The target is 2-aminomuconate deaminase from Enterobacterales.

Target sequence: MTSLKRINYPQLPTPGGPYVHAVRHGDLLYVSGLTAFATEAQGQAAAQQTQAILEQLATIAAEEGTNLKALIKIGVFLTDIAALPAVRPVLFDYFDGALPACSLMAVSALFSPQVSVEIEAIMAL

Starting nanobody, numbered sequentially along the chain: QVQLVESGGGLVQTGDSLRLSCAASGRTDEVSAYGWFRQAPGKERELVAAIGAYSGKTYYADFAKGRFTISRDNAKNMLYLRMSSLKPEDTAVYYCAAMVEGIDLRDEEEYDYWGQGTQVTVSS

Predicted starting complex, target first:
Amino acid sequence: MTSLKRINYPQLPTPGGPYVHAVRHGDLLYVSGLTAFATEAQGQAAAQQTQAILEQLATIAAEEGTNLKALIKIGVFLTDIAALPAVRPVLFDYFDGALPACSLMAVSALFSPQVSVEIEAIMAL
Amino acid sequence: QVQLVESGGGLVQTGDSLRLSCAASGRTDEVSAYGWFRQAPGKERELVAAIGAYSGKTYYADFAKGRFTISRDNAKNMLYLRMSSLKPEDTAVYYCAAMVEGIDLRDEEEYDYWGQGTQVTVSS
């Protein structure tokens, strides 16, 4: 294990805590849980928040010279499982047949009441 | 449930342009992609173009590239197919379709909802 590269992407909202946007190790990129916080989708419905997160992931992928087809695994965290029907079509659209491994679950809260969706990811480089 | 109603078909001449419309209603918030398909007499139904419901990313069959444009008006829940430089081989029934969950936008079996179709006839 010769190096870890800790990366913040200026195109994304500045991290609000003790983490970076992503850590690169070898051929893998580990992406922190992204949310719609500090975007125009903050406080909007789960579909809009999901779309804002996927645009951030697409931006990260482009900066790393790839696209969302390189997603290996995502974790999707919802504050309300009833939002799942609104989130699913956004994921299908953006993944465009290149479906990653996925864990999806409801949690009691995310870091702000205006945040109802959070997605973390592992991406191949 | 998603309902799809096509319109705009008709008889046109070689070289003409035509715009097909598809009105989508019902639970359209669950749709991940829309597509236009066509079926000529004696042939299998084939993809013309598809568009992601949220991303807006488009896909075209080879015969459609450069001549046809798929688009959406999200405010009106309308799907469009602008067809230009029409040829007799474009004569077919054109279908609007919606996909809820799917992997291959070219696979008609992955589309869950279909319109009744609109006839386009291109005379020489």
């Amino acid at each position: 294990m010769t190096s870890l590269k800790r990366i913040n992407y200026p195109q994304l909202p500045t991290p609000g805590g003790p983490y970076v946007h992503a850590v690169r190790h070898g051929d893998l990129l580990y992406v922190s849980g992204l949310t719609a916080f500090a975007t125009e989708a903050q406080g909007q419905a789960a579909a809009q928040q999901t779309q804002a997160i996927l645009e951030q992931l697409a931006t990260i992928a482009a900066e790393e010279g790839t696209n969302l087809k390189a997603l290996i695994k995502i974790g999707v965290f919802l504050t309300d499982i009833a939002a799942l029907p609104a989130v699913r079509p956004v994921l299908f659209d953006y993944f465009d047949g290149a479906l990653p491994a996925c864990s999806l679950m409801a949690v009691s809260a995310l870091f702000s009441p205006q945040v109802s969706v959070e997605i973390e990811a592992i991406m191949a480089l | 449930q998603v309902q799809l109603v096509e319109s705009g078909g008709g008889l046109v001449q070689t070289g003409d342009s035509l715009r097909l419309s598809c009105a989508a209603s019902g639970r359209t918030d669950e749709v991940s992609a829309y597509g236009w398909f066509r079926q000529a007499p004696g042939k299998e139904r084939e993809l013309v173009a598809a568009i992601g419901a949220y991303s807006g990313k488009t896909y075209y069959a080879d015969f459609a590239k450069g001549r046809f444009t798929i688009s959406r008006d999200n405010a009106k829940n309308m799907l469009y197919l602008r067809m230009s430089s029409l040829k007799p081989e474009d004569t077919a029934v054109y279908y609007c379709a919606a996909m809820v969950e799917g992997i291959d936008l070219r696979d008609e079996e992955e589309y869950d909802y279909w319109g009744q179709g609109t006839q386009v006839t291109v005379s020489s």

All structures and effects on binding described here are computed, and none has been tested by experiment.

The first step applies G52Y/S55M/G102M to the starting nanobody. In CDR2, G52 grazes target D93, while S55 hydrogen bonds to D93 through both backbone and side chain and rests against target Y94. G102 in CDR3 brushes target F92. The calculation strongly disfavors the variant and finds no reliable pose. Methionine cannot reproduce the serine hydroxyl's bond, and tyrosine may not fit at 52, though the effects cannot be separated. The starting design remains the template, the best design so far, on which the next step builds.

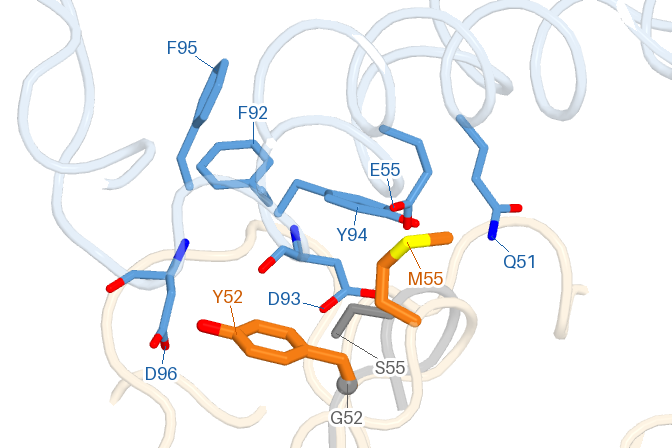
S55M and G52Y superimposed on the template's pose near target D93, Y94 and D96, with old side chains gray, new ones orange and target residues blue. Only one of the repeated predictions is pictured each time, with dashes for its possible hydrogen bonds; the text counts only contacts that most of the models share.

Next comes V100I/I103R in CDR3, where V100 lightly touches target F92 and I103 packs against target G97. The modelled interface improves, and this variant becomes the template. I100 keeps the light contact, and R103 only skims target D96 and G97. A positive charge near D96 could help, but no salt bridge appears, so the contacts leave the gain unexplained.

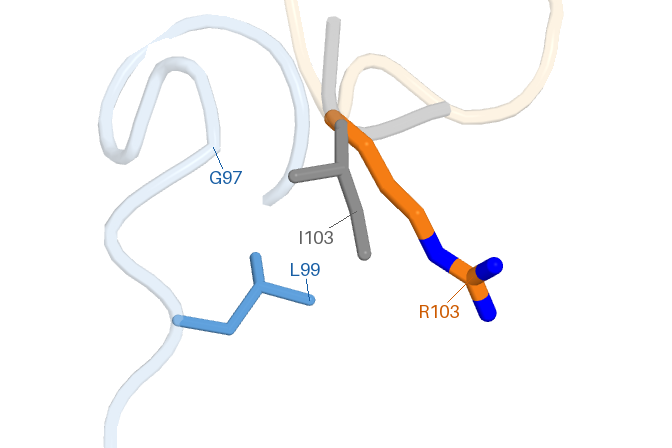
I103R beside target G97 and L99.

V31I/G102L enlarges two residues with marginal contacts: V31 in CDR1 with target P89, and G102 with target F92. This pair is favored by the calculation and carried forward. I31 stays peripheral, but L102 packs against target F92 and D96, and the binder's E101 adds packing against target R88. Leucine plausibly covers aromatic surface that glycine left bare, although V31I may contribute too.

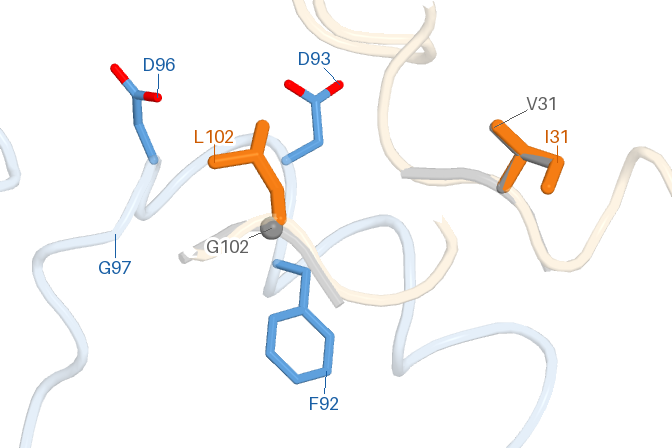
G102L and V31I, with target F92, D93, D96 and G97.

In I31L/G52K/L105V, the original residues only graze target P89, D93 and D96, respectively. The modelled interface deteriorates sharply, so the template is kept. K52 packs on D93 and forms a salt bridge with D96, but the pose shifts. L31 and V105 make no lasting contact, and the binder's S32 loses its packing on target P89, F92 and D93. An attractive charge pair apparently cannot pay for displacing the rest of the interface.

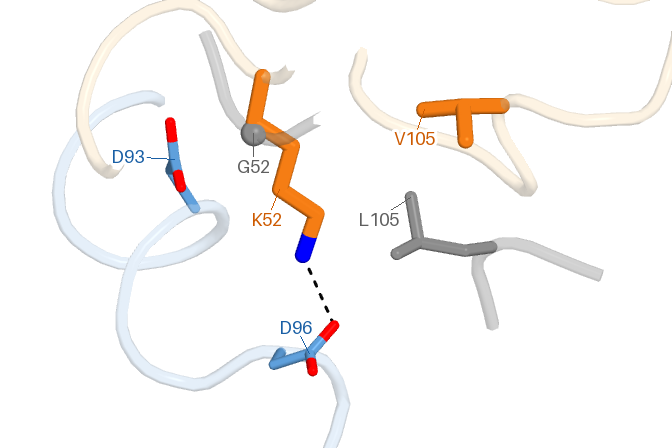
G52K and L105V near target D93 and D96.

D29N/G52Y removes a CDR1 charge at the fringe of target P89 and again puts a ring on the glycine beside target D93. The calculation heavily disfavors it, giving no dependable pose. G52Y is shared with the first step, which suggests too little room for tyrosine here.

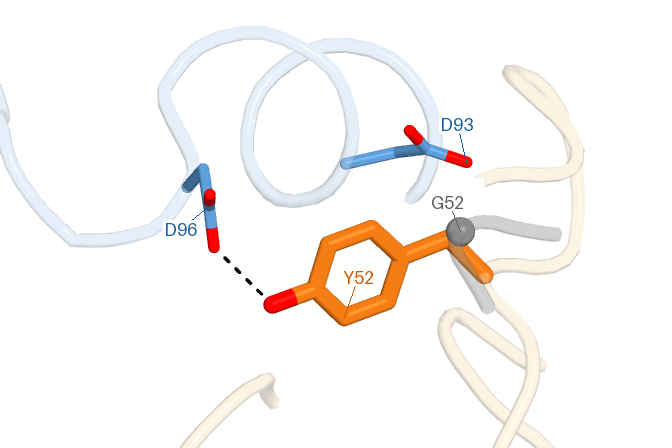
G52Y beside target D93 and D96.

The following step, L102G/R103I/L105Y, reworks CDR3. L102 packs on target F92 and D96, R103 brushes target F92, G97 and L99, and L105 just reaches D96. The result is a much poorer modelled interface, and the template stands. Several contacts do form: I103 makes a backbone hydrogen bond with G97 and packs on G97 and L99, while Y105 hydrogen bonds to D93 and packs on D96. However, G102 hardly reaches F92, and packing is lost between binder S32 and F92 and between binder E101 and target R88. Coverage of F92 may matter more than these additions.

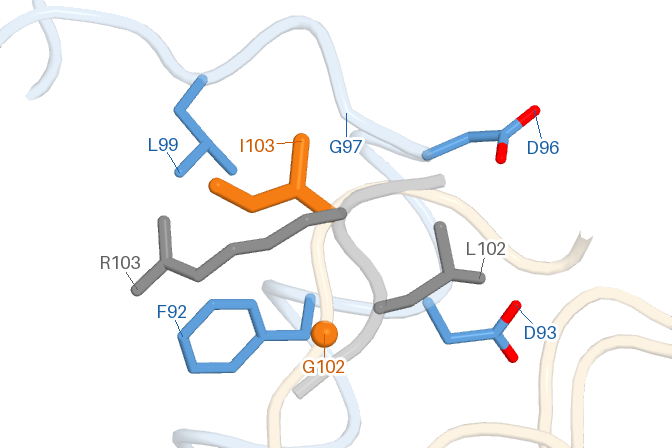
R103I and L102G, with target F92, D96, G97 and L99.

G52N/E101M changes the glycine next to target D93 together with E101, which forms a salt bridge with target R88 and packs on R88 and F92. The pair is strongly disfavored by the calculation, and its pose is uncertain. Methionine gives up the charge pair, and asparagine may crowd position 52. Either could be responsible.

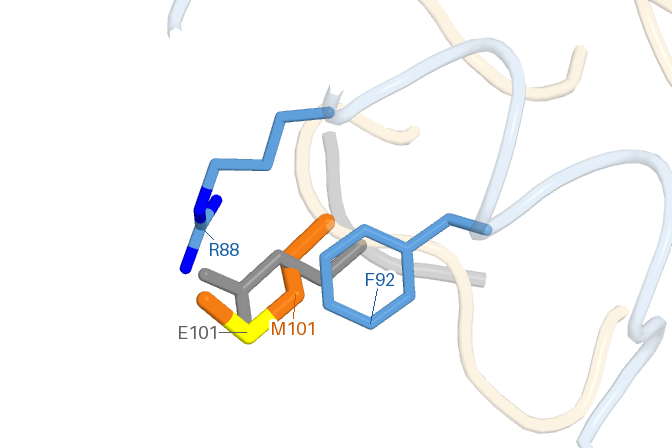
E101M overlaid on the template's pose, facing target R88 and F92.

With S55N/L105W, the residues replaced are the serine bonded to target D93 and a leucine at the edge of target D96. The modelled interface deteriorates markedly, with no trustworthy pose. Asparagine can donate hydrogen bonds, but its longer reach may not suit a site that fits serine. The bulky tryptophan could also interfere.

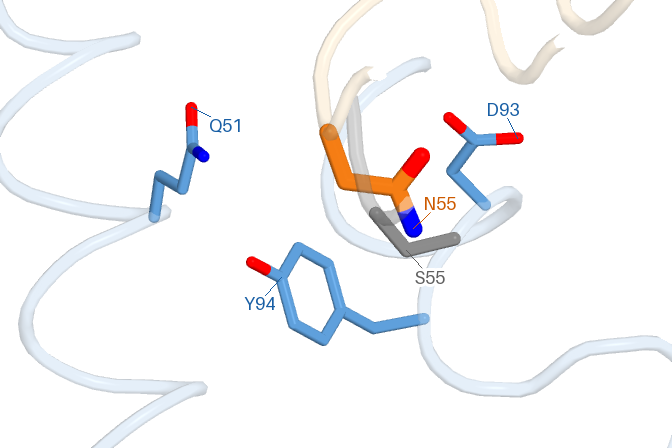
S55N among target Q51, D93 and Y94.

S32Y/S55R alters two serines: S32 lies against target P89, F92 and D93, and S55 against target D93 and Y94. The calculation disfavors this by a wide margin and cannot place the nanobody with confidence. Arginine might seem a natural partner for aspartate, but both serines already sit close to the target helix, where long side chains probably lack space.

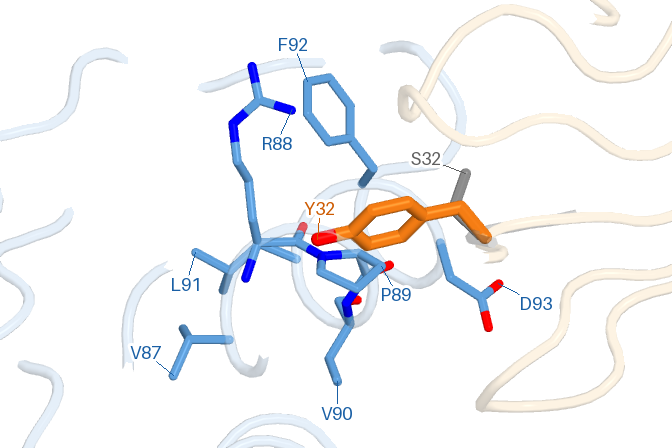
S32Y superimposed on the template's pose, against target P89, F92 and D93.

D29E/G52D/S55T makes smaller changes, at D29 near target P89, G52 near target D93, and the D93-bonded S55. A large deterioration of the modelled interface follows, without a credible pose. D52 would bring negative charge toward target D93 and D96. Threonine keeps a hydroxyl, but its extra methyl group may be hard to accommodate.

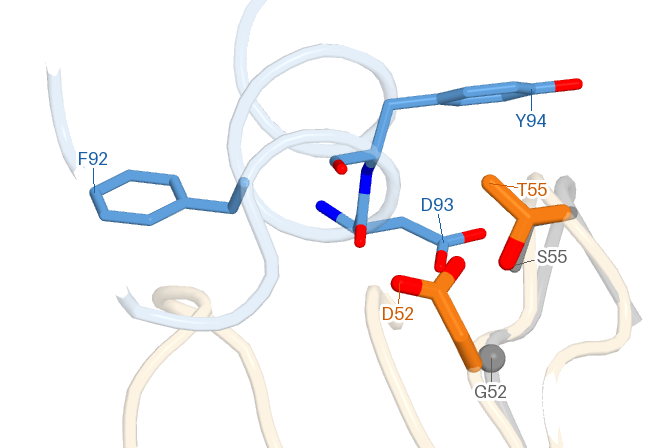
S55T and G52D placed on the template's pose, with target F92, D93 and Y94.

S55Q/L102I lengthens the residue bonded to target D93 and moves the branch point of the leucine covering target F92 and D96. This combination is heavily disfavored by the calculation, which settles on no reliable pose. Since isoleucine preserves size and hydrophobicity, glutamine at 55 is the likelier cause.

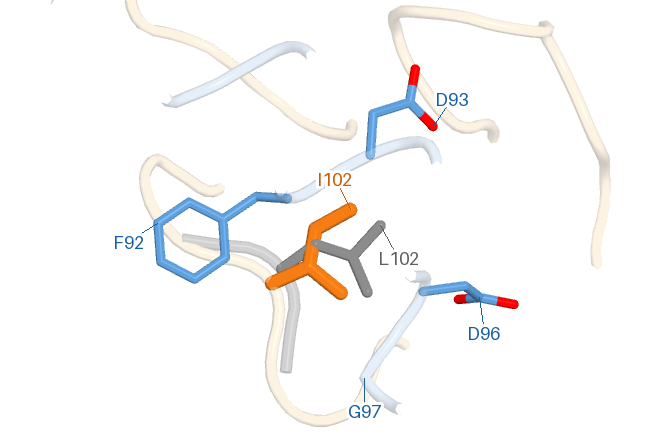
L102I overlaid on the template's pose, near target F92, D93 and D96.

In E30N/A53K/S55W, E30 makes only glancing contact with target P89, whereas A53 and S55 both hydrogen bond to target D93 through their backbones. The modelled interface deteriorates severely, and no convincing pose emerges. Backbone bonds require the loop to approach closely, which lysine and tryptophan could prevent.

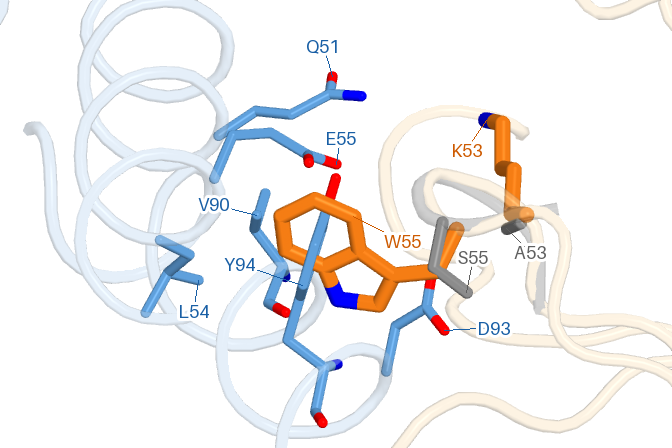
S55W and A53K on the template's pose, with target Q51, V90, D93 and Y94.

S32P/E101A/L102V replaces the serine lying on target P89, F92 and D93, the glutamate paired with target R88, and the leucine on target F92 and D96. The modelled interface is about as good as before, and the template is retained. P32 and V102 preserve the packing of their predecessors, and A101 still touches F92. The salt bridge disappears, but backbone hydrogen bonds form from V102 to target G97 and from binder I100 to R88, perhaps compensating. The salt bridge thus looks dispensable in this setting, which shifts suspicion in the earlier G52N/E101M toward position 52.

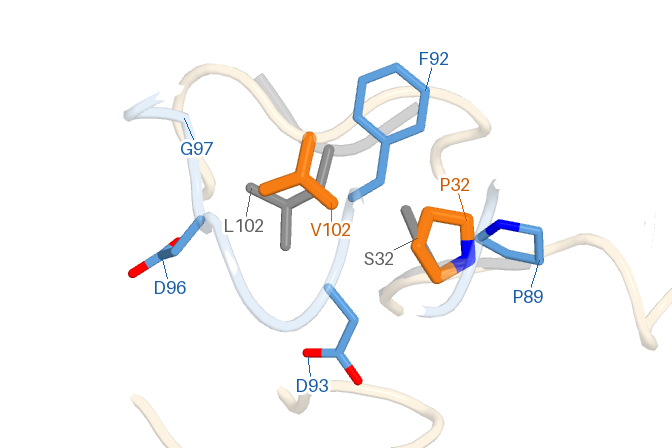
L102V and S32P, with target P89, F92, D93, D96 and G97.

E30G/R103I/R106Y removes three charges. E30 grazes target P89, R103 skims target F92, G97 and L99, and R106 has no stable contact. The calculation favors the variant, which becomes the template. G30 and I103 touch the target only lightly, and Y106 remains without a steady contact. The binder's Y59, however, recovers the hydrogen bond and packing with target D96 seen in the starting design, so the benefit may be indirect. Position 103 is isoleucine again, suggesting that arginine was not essential.

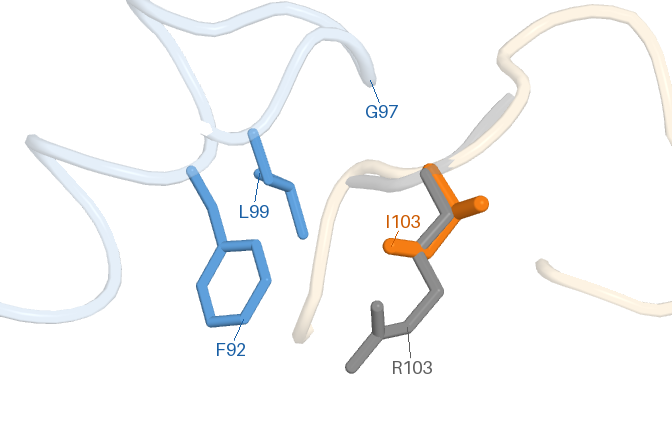
R103I near target F92, G97 and L99.

Y54M/S55T changes neighbors in CDR2. Y54 packs on target P89, V90 and D93 and makes backbone hydrogen bonds to target Q51 and D93, while S55 bonds to D93 and touches target Y94. The variant is strongly disfavored by the calculation and has no well-defined pose. Flexible methionine may replace the flat ring poorly, and threonine may again crowd position 55.

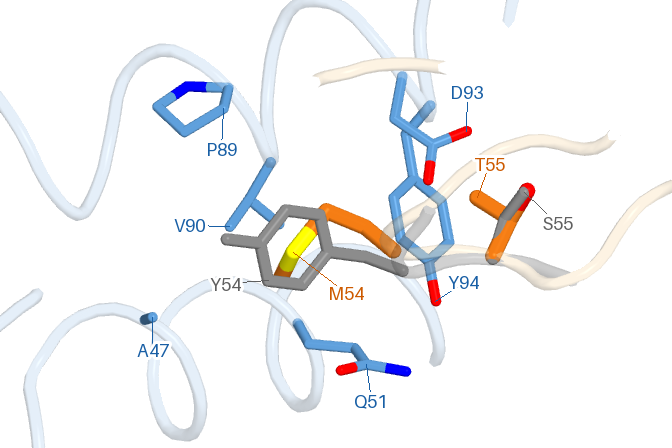
Y54M and S55T superimposed on the template's pose, with target Q51, P89, V90, D93 and Y94.

The best design overall is the template left by E30G/R103I/R106Y. It differs from the start by E30G/V31I/V100I/G102L/R106Y, and its modelled interface is much improved, with a confidently predicted pose.

Final sequence: QVQLVESGGGLVQTGDSLRLSCAASGRTDGISAYGWFRQAPGKERELVAAIGAYSGKTYYADFAKGRFTISRDNAKNMLYLRMSSLKPEDTAVYYCAAMIELIDLYDEEEYDYWGQGTQVTVSS

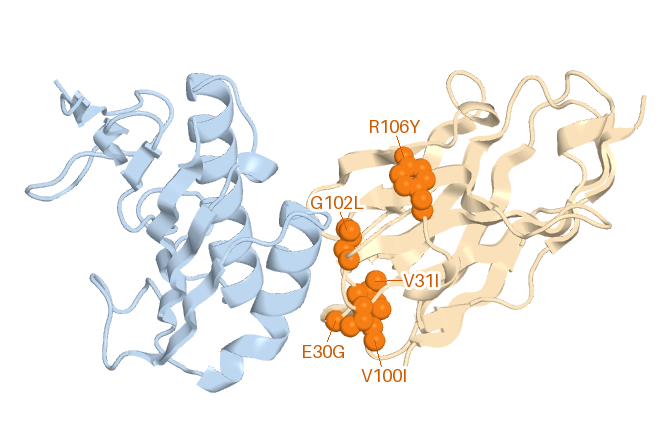
The final complex, with the target pale blue, the nanobody pale orange and side chains that differ from the start as orange spheres.

The predictions favor a binder that fits closely against the target helix from R88 to Y94 and the loop that follows. Target D93 is the hub, taking hydrogen bonds from the backbones of binder A53, Y54 and S55 and from the S55 hydroxyl. The binder's Y54 ring covers target P89 and V90, and a compact residue at 32, serine or possibly proline, lies alongside. Target D96 is met by the positive charge of binder K57 and the hydroxyl of Y59. Target F92 suits an aliphatic side chain at binder position 102, leucine or possibly valine, while the salt bridge from binder E101 to target R88 appears replaceable.

Above all, the predictions favor keeping the binder's G52 and S55. Every variant that changes either is strongly disfavored, although always in company with other substitutions. Avoid bulk in this tight part of CDR2, added negative charge near the target's two aspartates, and new polar contacts that come at the expense of packing on P89 and F92.